Q: Which surface of the target, the ribosomal protein S18 acetylase RimI from Lewinellaceae, does this 65-residue minibinder cover?

Target: MADYRIQPATPADFPIIQSIAQRTWPDTFGDILSPEQITYMLDMMYSIPAMTEQIGKGHTFLLLLEKSAESANYPEAATHRYTPVGYVSYQFDYLEGTTKIHKLYLLPATQGRGYGKALIEEVDRIARRGGQQKLRLDVNYQNKAVSFYEYLGFEKIGRFNADIGNGYLMEDWQMEKELVD

Starting binder: IDDNMTEEELGKLHLKLYSEIEEKYEKGEIDLEEYAIKLQKLTIEFRKRGFGEILIKAFFKKYVN

Predicted structure:
């Protein structure tokens, strides 16, 4: 099992989140969206002003950090190095009782290590403990992550196109998971 | 929250309370999940009272200017 930790992100961490997004989106969306649309959406969602506005709207950001392979091999080392490799953002009461996950991305080289599951499970725990009854997310209908979310208990509840300006659409499944047993 | 507070005073109050929650987490007084819940409840309280635009302006002034 990979050694990781999850911690709060502050606005001081936004450049790290931007860097991860810029390094991840081409791999995730390169076969789905044009390079021009990817650039437009990265600016729209991940510019410093955009993320600062998102915090003001009630979005909370978490970072996932991976322990270096050298640190994992030398447990008696005086210091351990953790490197940010992913993030999630979410918002309580996007609809009453419903938490929406707005962002979930991991560096391509770290995918397949259970980190996406770890971030979603942390948000699931936070939302349940905070009295939320459902999780929601939107995911591009051609994104291979749809199956990953279904494995985690999300279900498709709708199909939605959002006009995001400049002639571009976000073409998403709306997905939802119940938080009550 | 005082009914007579100006928009600037409200924005500053929210940022102060937000920072206090961050400080408690940094000091180890609350764990990650309690931190996350406290932040959400704080923001929900201000937004329910109609102060959403004030919060955005306050964060923007502090971090983007």
């Amino acid at each position: 099992m990979a050694d990781y930790r999850i911690q709060p992100a502050t606005p001081a961490d936004f450049p790290i989140i931007q860097s991860i997004a810029q390094r991840t989106w081409p791999d995730t969306f390169g076969d789905i969206l044009s390079p021009e649309q990817i650039t437009y959406m990265l600016d729209m969602m991940y510019s410093i002003p955009a993320m600062t506005e998102q915090i003001g709207k009630g979005h909370t950001f978490l970072l996932l950090l991976e322990k270096s392979a050298e640190s994992a091999n030398y447990p008696e080392a005086a210091t351990h190095r953790y490197t940010p490799v992913g993030y999630v953002s979410y918002q309580f009461d996007y609809l009453e009782g419903t938490t929406k996950i707005h962002k979930l991305y991991l560096l391509p080289a770290t995918q397949g290590r259970g980190y996406g599951k770890a971030l979603i499970e942390e948000v699931d725990r936070i939302a349940r403990r905070g009295g939320q009854q459902k999780l929601r997310l939107d995911v591009n209908y051609q994104n291979k992550a749809v199956s990953f979310y279904e494995y985690l208990g999300f279900e498709k509840i709708g199909r939605f196109n959002a006009d995001i300006g400049n002639g571009y659409l976000m073409e998403d499944w709306q997905m939802e998971k119940e938080l009550v047993d | 929250i005082d009914d007579n507070m100006t928009e600037e005073e409200l924005g500053k109050l929210h940022l102060k309370l937000y920072s206090e929650i961050e400080e408690k987490y940094e000091k180890g007084e609350i764990d990650l999940e309690e931190y996350a819940i406290k932040l959400q409840k704080l923001t929900i309280e201000f937004r329910k009272r109609g102060f959403g635009e004030i919060l955005i302006k306050a964060f923007f002034k502090k971090y983007v200017n």

A: It covers a patch of strands flanked by helices. Binder helix 2 runs across target P8, Y90 and F92 and lies beside the helix carrying I126 and R129. Binder helix 3 meets the target stretch from P49 to K57. All structures here are computed, and changes in binding reflect how a model rates each predicted interface, with nothing measured.

Q: Each step mutates the reference, the best binder so far. What does A36G/I37V do to the start?

A: The calculation favors it, making it the reference. In helix 2, G36 gives up most of alanine's contact with target I126, while V37 reaches I126 and still touches R129 and G130. Smaller side chains may let the helix sit closer, though neither mutation is tested alone. The salt bridge to target R129 from binder E33 passes to E34.

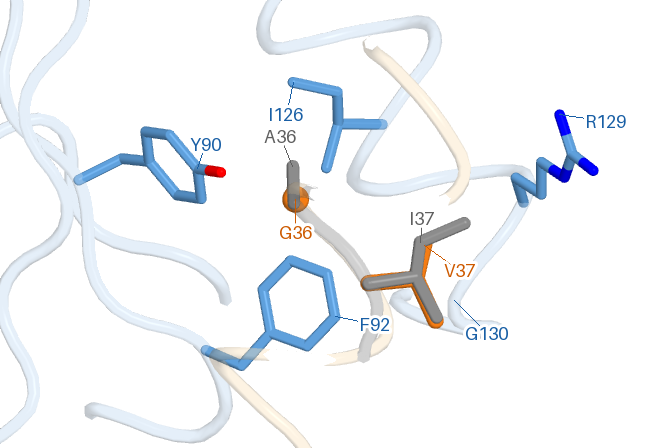
I37V and A36G near target Y90, I126 and R129, with old side chains gray, new ones orange and target residues blue. The close-ups each come from a single predicted structure, whose polar contacts are dashed; the text goes by what most predictions agree on, which may be fewer bonds.

Q: What about Y18F/E22M/R47Y?

A: It scores level with the reference, which stays. In helix 1, F18 settles against target I55 and M22 against P8. In helix 2, Y47 keeps arginine's hydrogen bond to the target G56 backbone but loses the one to K57. Gains and losses may cancel.

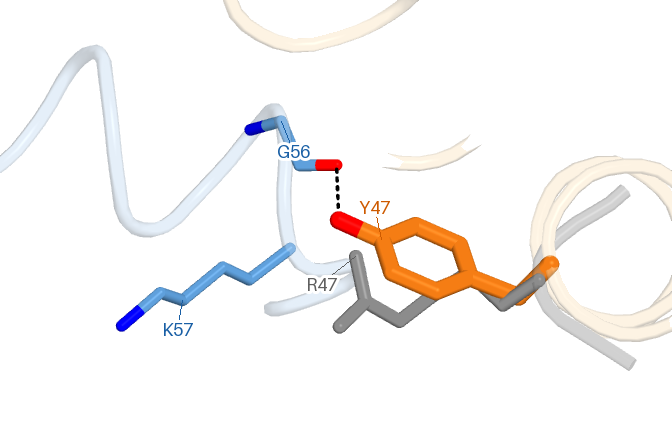
R47Y beside target G56 and K57.

Q: How does E22D/K41Q fare?

A: It falls far below the reference. Binder residue 22 only grazes target T10 before and after, and Q41 loses lysine's faint contact with G130. Binder Q40 also loses its hydrogen bond to the target G58 backbone, but the mutated residues' own contacts do not explain so large a drop.

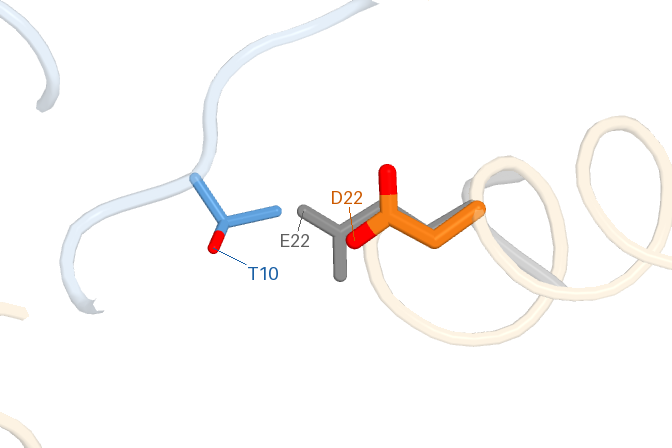
E22D near target T10.

Q: And E22R/V37F?

A: The calculation strongly disfavors it and finds no reliable placement for the binder. V37 fits against target I126, R129 and G130, where a phenyl ring may be too bulky. The charge reversal at binder position 22 could also contribute.

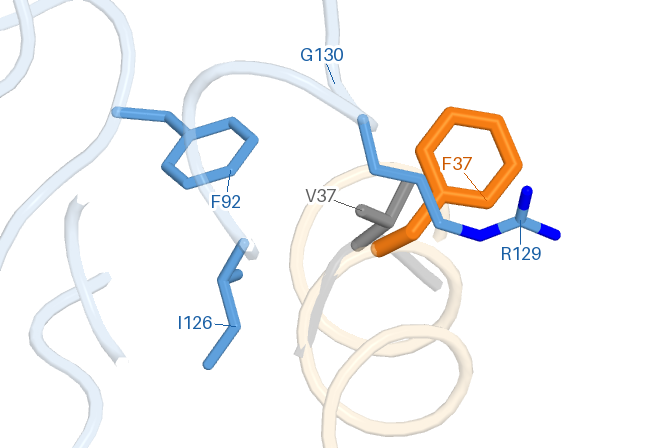
V37F among target F92, I126, R129 and G130.

Q: What comes of Y18R/L39I/F60K?

A: This scores above the reference and replaces it. In helix 3, F60 lies against target P49, T52 and E53, whereas K60 concentrates on E53 and forms a salt bridge. Binder positions 18 and 39 still only brush target I55 and T60, and the G36 backbone gains a hydrogen bond to target Y90. The charge pairing is a plausible cause, but is not isolated.

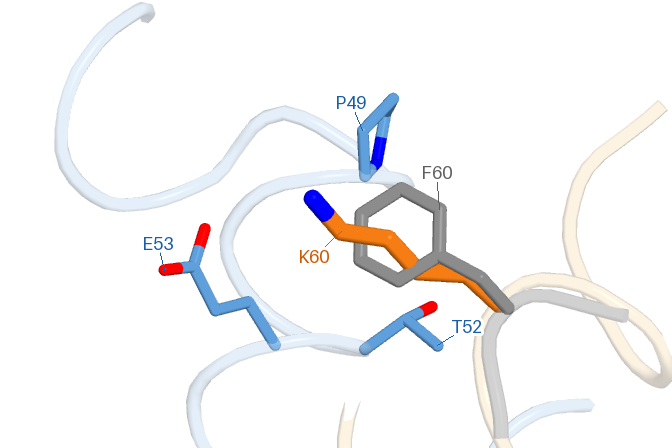
F60K beside target P49, T52 and E53.

Q: How does R47K/Y63M compare?

A: It scores below the new reference. K47 keeps the positive charge and the hydrogen bond to the target K57 backbone, but loses the bond to G56, perhaps for want of arginine's branched tip. M63 adds target T52 to its P11 contact, while binder K60 loses its salt bridge.

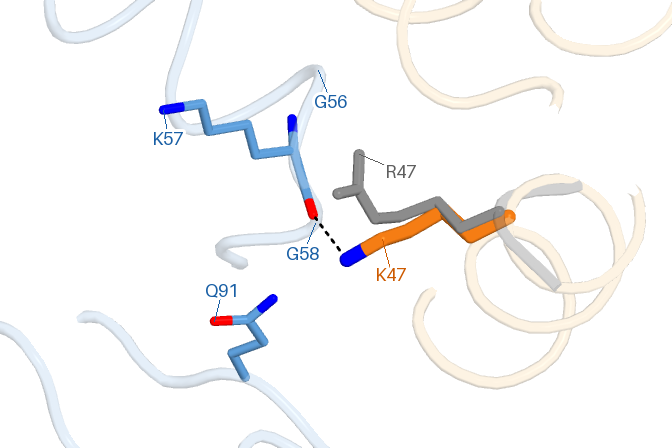
R47K near target G56, K57 and G58.

Q: What happens with E7D/K12E/F59L?

A: The calculation has no clear preference, so the reference stands. Binder positions 7 and 12, in helix 1, stay clear of the target. In helix 3, L59 keeps the contact with target I55 and drops the one with G56, suggesting that a smaller hydrophobic group suffices.

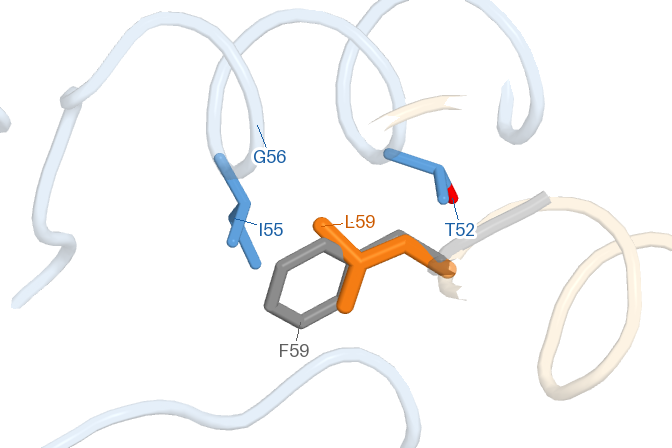
F59L beside target T52, I55 and G56.

Q: And E22K/Q40R/I56F?

A: It is heavily disfavored, with no trustworthy predicted complex. In the reference, Q40 hydrogen-bonds to target T60 and the backbones of G58 and F92. Its amide both donates and accepts hydrogen bonds, while the longer arginine side chain only donates. That mismatch may matter, as may a ring replacing I56 against target G56, or the lysine at binder position 22.

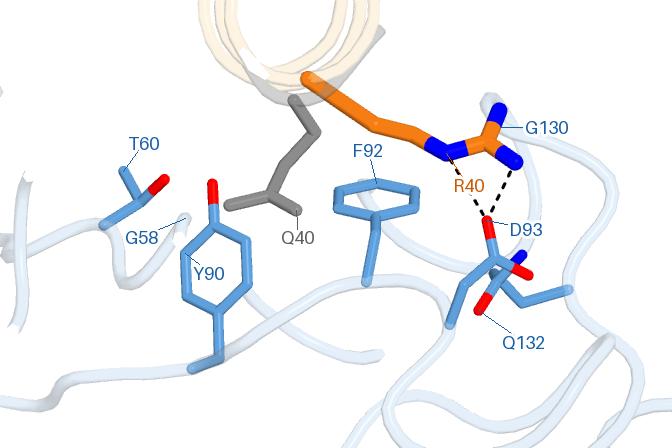
Q40R among target G58, T60, Y90 and F92.

Q: Where does R47F/Y63F land?

A: Below the reference. F47 still leans on target K57, but its ring cannot hydrogen-bond to the backbone there. F63 touches target P11 just as tyrosine does, so position 47 is the likelier cause, though binder G36 also loses its bond to target Y90.

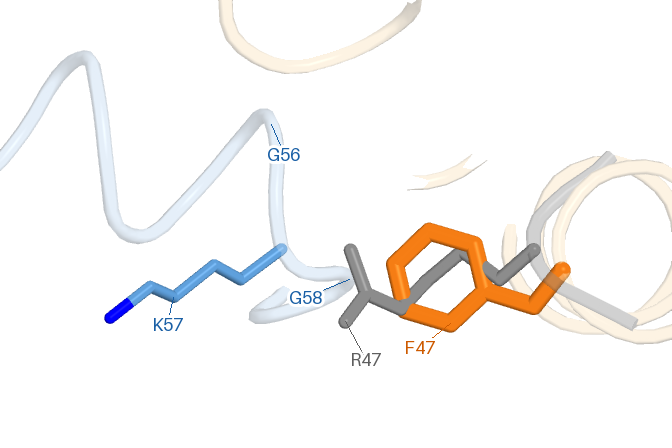
R47F beside target G56, K57 and G58.

Q: What does E33D/Y35T/I56G do?

A: It scores far below the reference. In helix 2, the shorter D33 loses the salt bridge to target R125 yet stays near the negative E122, and T35 retains little of tyrosine's contact with P8. Glycine at binder position 56 gives up the packing on target E53, G56 and K57, and may weaken helix 3. Any of these could contribute.

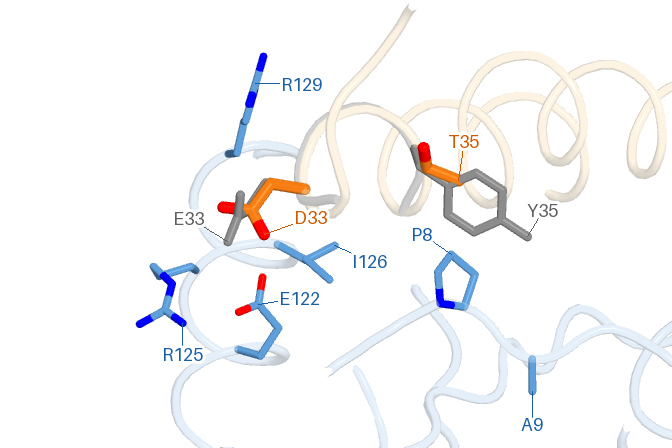
E33D and Y35T near target P8, E122 and R125.

Q: How about D31Y/E33K/I44K?

A: The calculation disfavors it by a wide margin. Y31, in the loop before helix 2, loses the salt bridge to target R129. K33 loses the one to R125 and puts positive charge near R129. K44 gains a salt bridge to target D93 but stops packing on F92. Stripping acids from beside the target's arginines probably costs more than the new pairing returns.

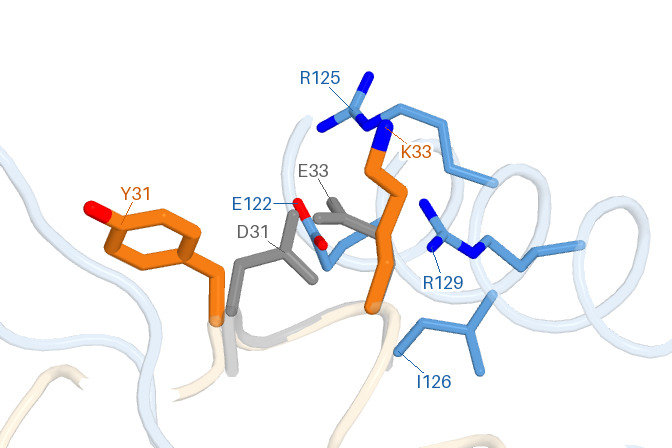
E33K and D31Y near target E122, R125 and R129.

Q: And D31N/L32H/R47N?

A: This one scores below the reference. Neutral N31 cannot form a salt bridge with target R129. H32 hydrogen-bonds to target E122 but loses leucine's contacts with I6 and Q7, and N47 appears too short to reach the G56 and K57 backbone. Their separate costs are unknown.

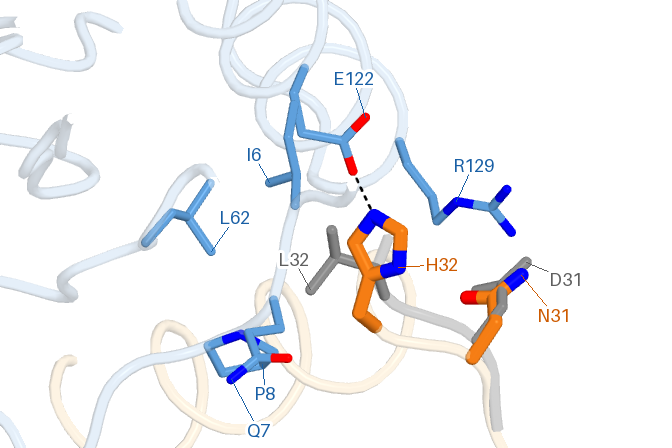
L32H and D31N near target I6, P8, E122 and R129.

Q: What is the result of K24A/F59L?

A: It about ties with the reference, which is kept. Binder position 24, in helix 1, makes no lasting target contact either way, and L59 again holds target I55. Binder R47 loses its hydrogen bond to target K57 without evident cost.

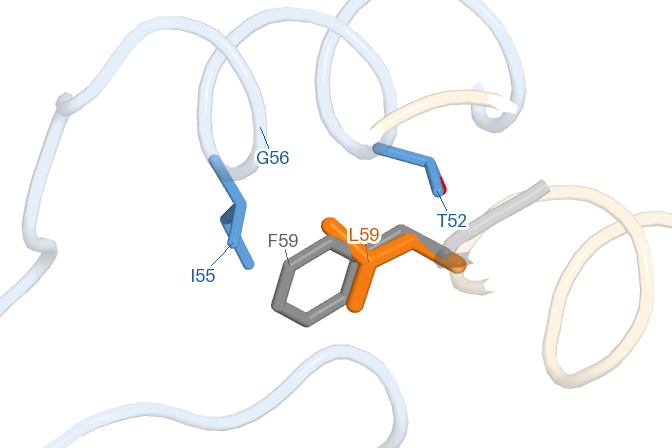
F59L near target T52, I55 and G56.

Q: What about H14F/K24A?

A: The calculation neither favors nor disfavors it, and the reference stays. Both helix 1 positions remain out of steady contact with the target, which probably explains the tolerance.

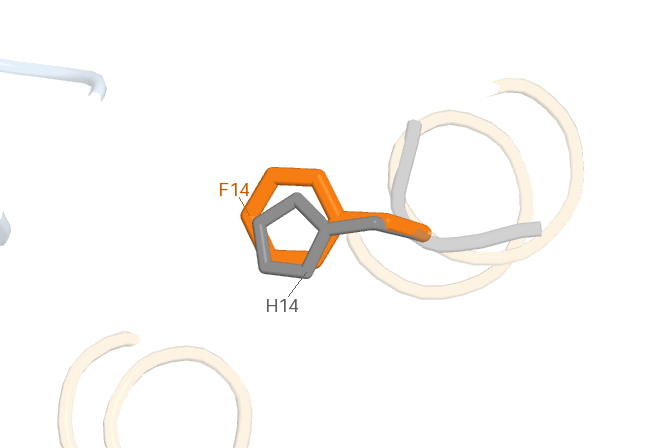
H14F, with no target residue close enough to be drawn.

Q: How does F51Y/F59L do?

A: It scores much like the reference and is not carried forward. Binder position 51, in helix 3, has no stable target contact with either ring. L59 once more keeps target I55 and lets go of G56.

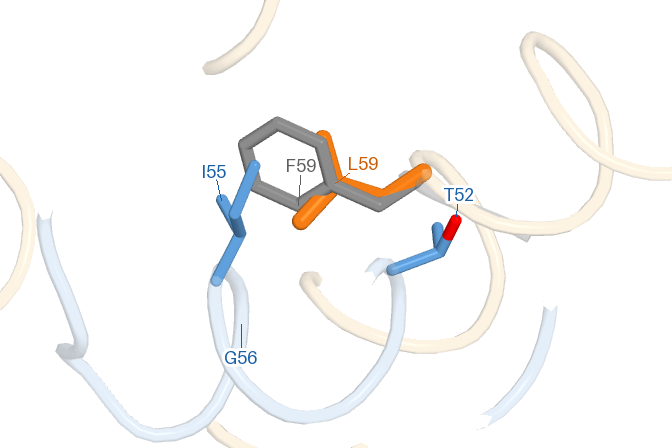
F59L alongside target T52, I55 and G56.

Q: And D31Y/G36I/R47D?

A: It is strongly disfavored, and the predicted arrangement is too uncertain to read contacts from. Isoleucine may crowd the spot where G36 approaches target Y90. Y31 removes a charge partner for target R129, and aspartate cannot donate R47's hydrogen bonds. All three are plausible causes.

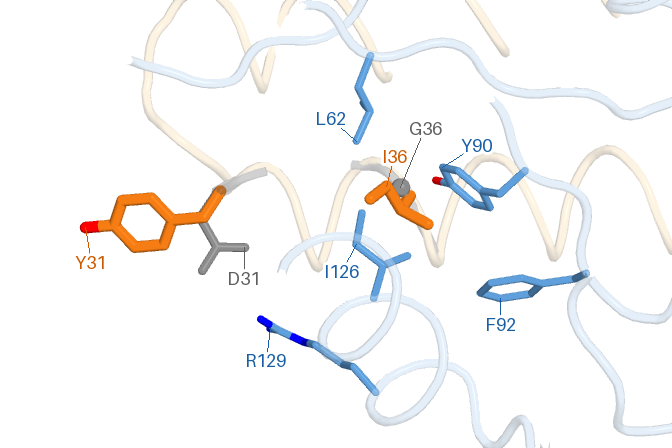
G36I and D31Y near target Y90, I126 and R129, with the variant laid onto the earlier design's pose.

Q: Which design is best overall?

A: The one carrying Y18R/A36G/I37V/L39I/F60K. It scores far above the start, and its interface is confidently predicted.

Final binder: IDDNMTEEELGKLHLKLRSEIEEKYEKGEIDLEEYGVKIQKLTIEFRKRGFGEILIKAFKKKYVN

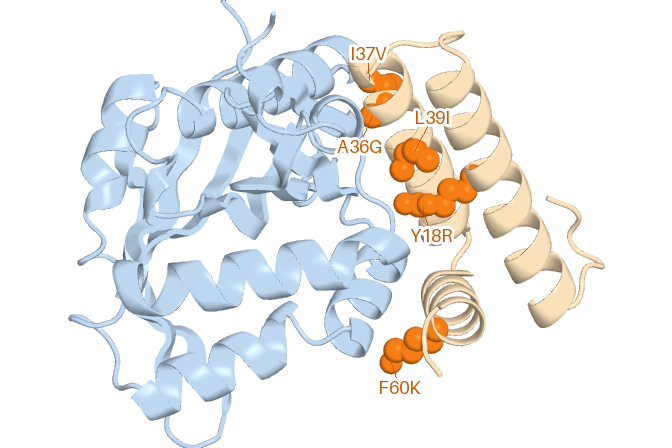
The whole final complex, with the target pale blue, the binder pale orange and side chains that differ from the start as orange spheres.

Q: What does this target want from a binder?

A: With the caveat that mutations always come in groups, the predictions favor a close-fitting helix 2. It has glycine at 36, valine at 37 and glutamine at 40, whose amide bonds to target G58, T60 and F92. Acids at binder positions 31, 33 and 34 meet target R125 and R129, while L32, Y35 and I44 pack around target P8 and F92.

Binder position 47 seems to need a long hydrogen-bond donor that reaches the target G56 backbone, as arginine and tyrosine do. On helix 3, the predictions favor isoleucine at 56, phenylalanine or leucine at 59, and lysine at 60 facing target E53.

The changes to avoid are added bulk at binder positions 36, 37 and 40, loss of the acids at 31 and 33, and shrinking of Y35 or I56. Position 22 also calls for caution: methionine is tolerated, but aspartate, arginine and lysine each appear only in strongly disfavored variants.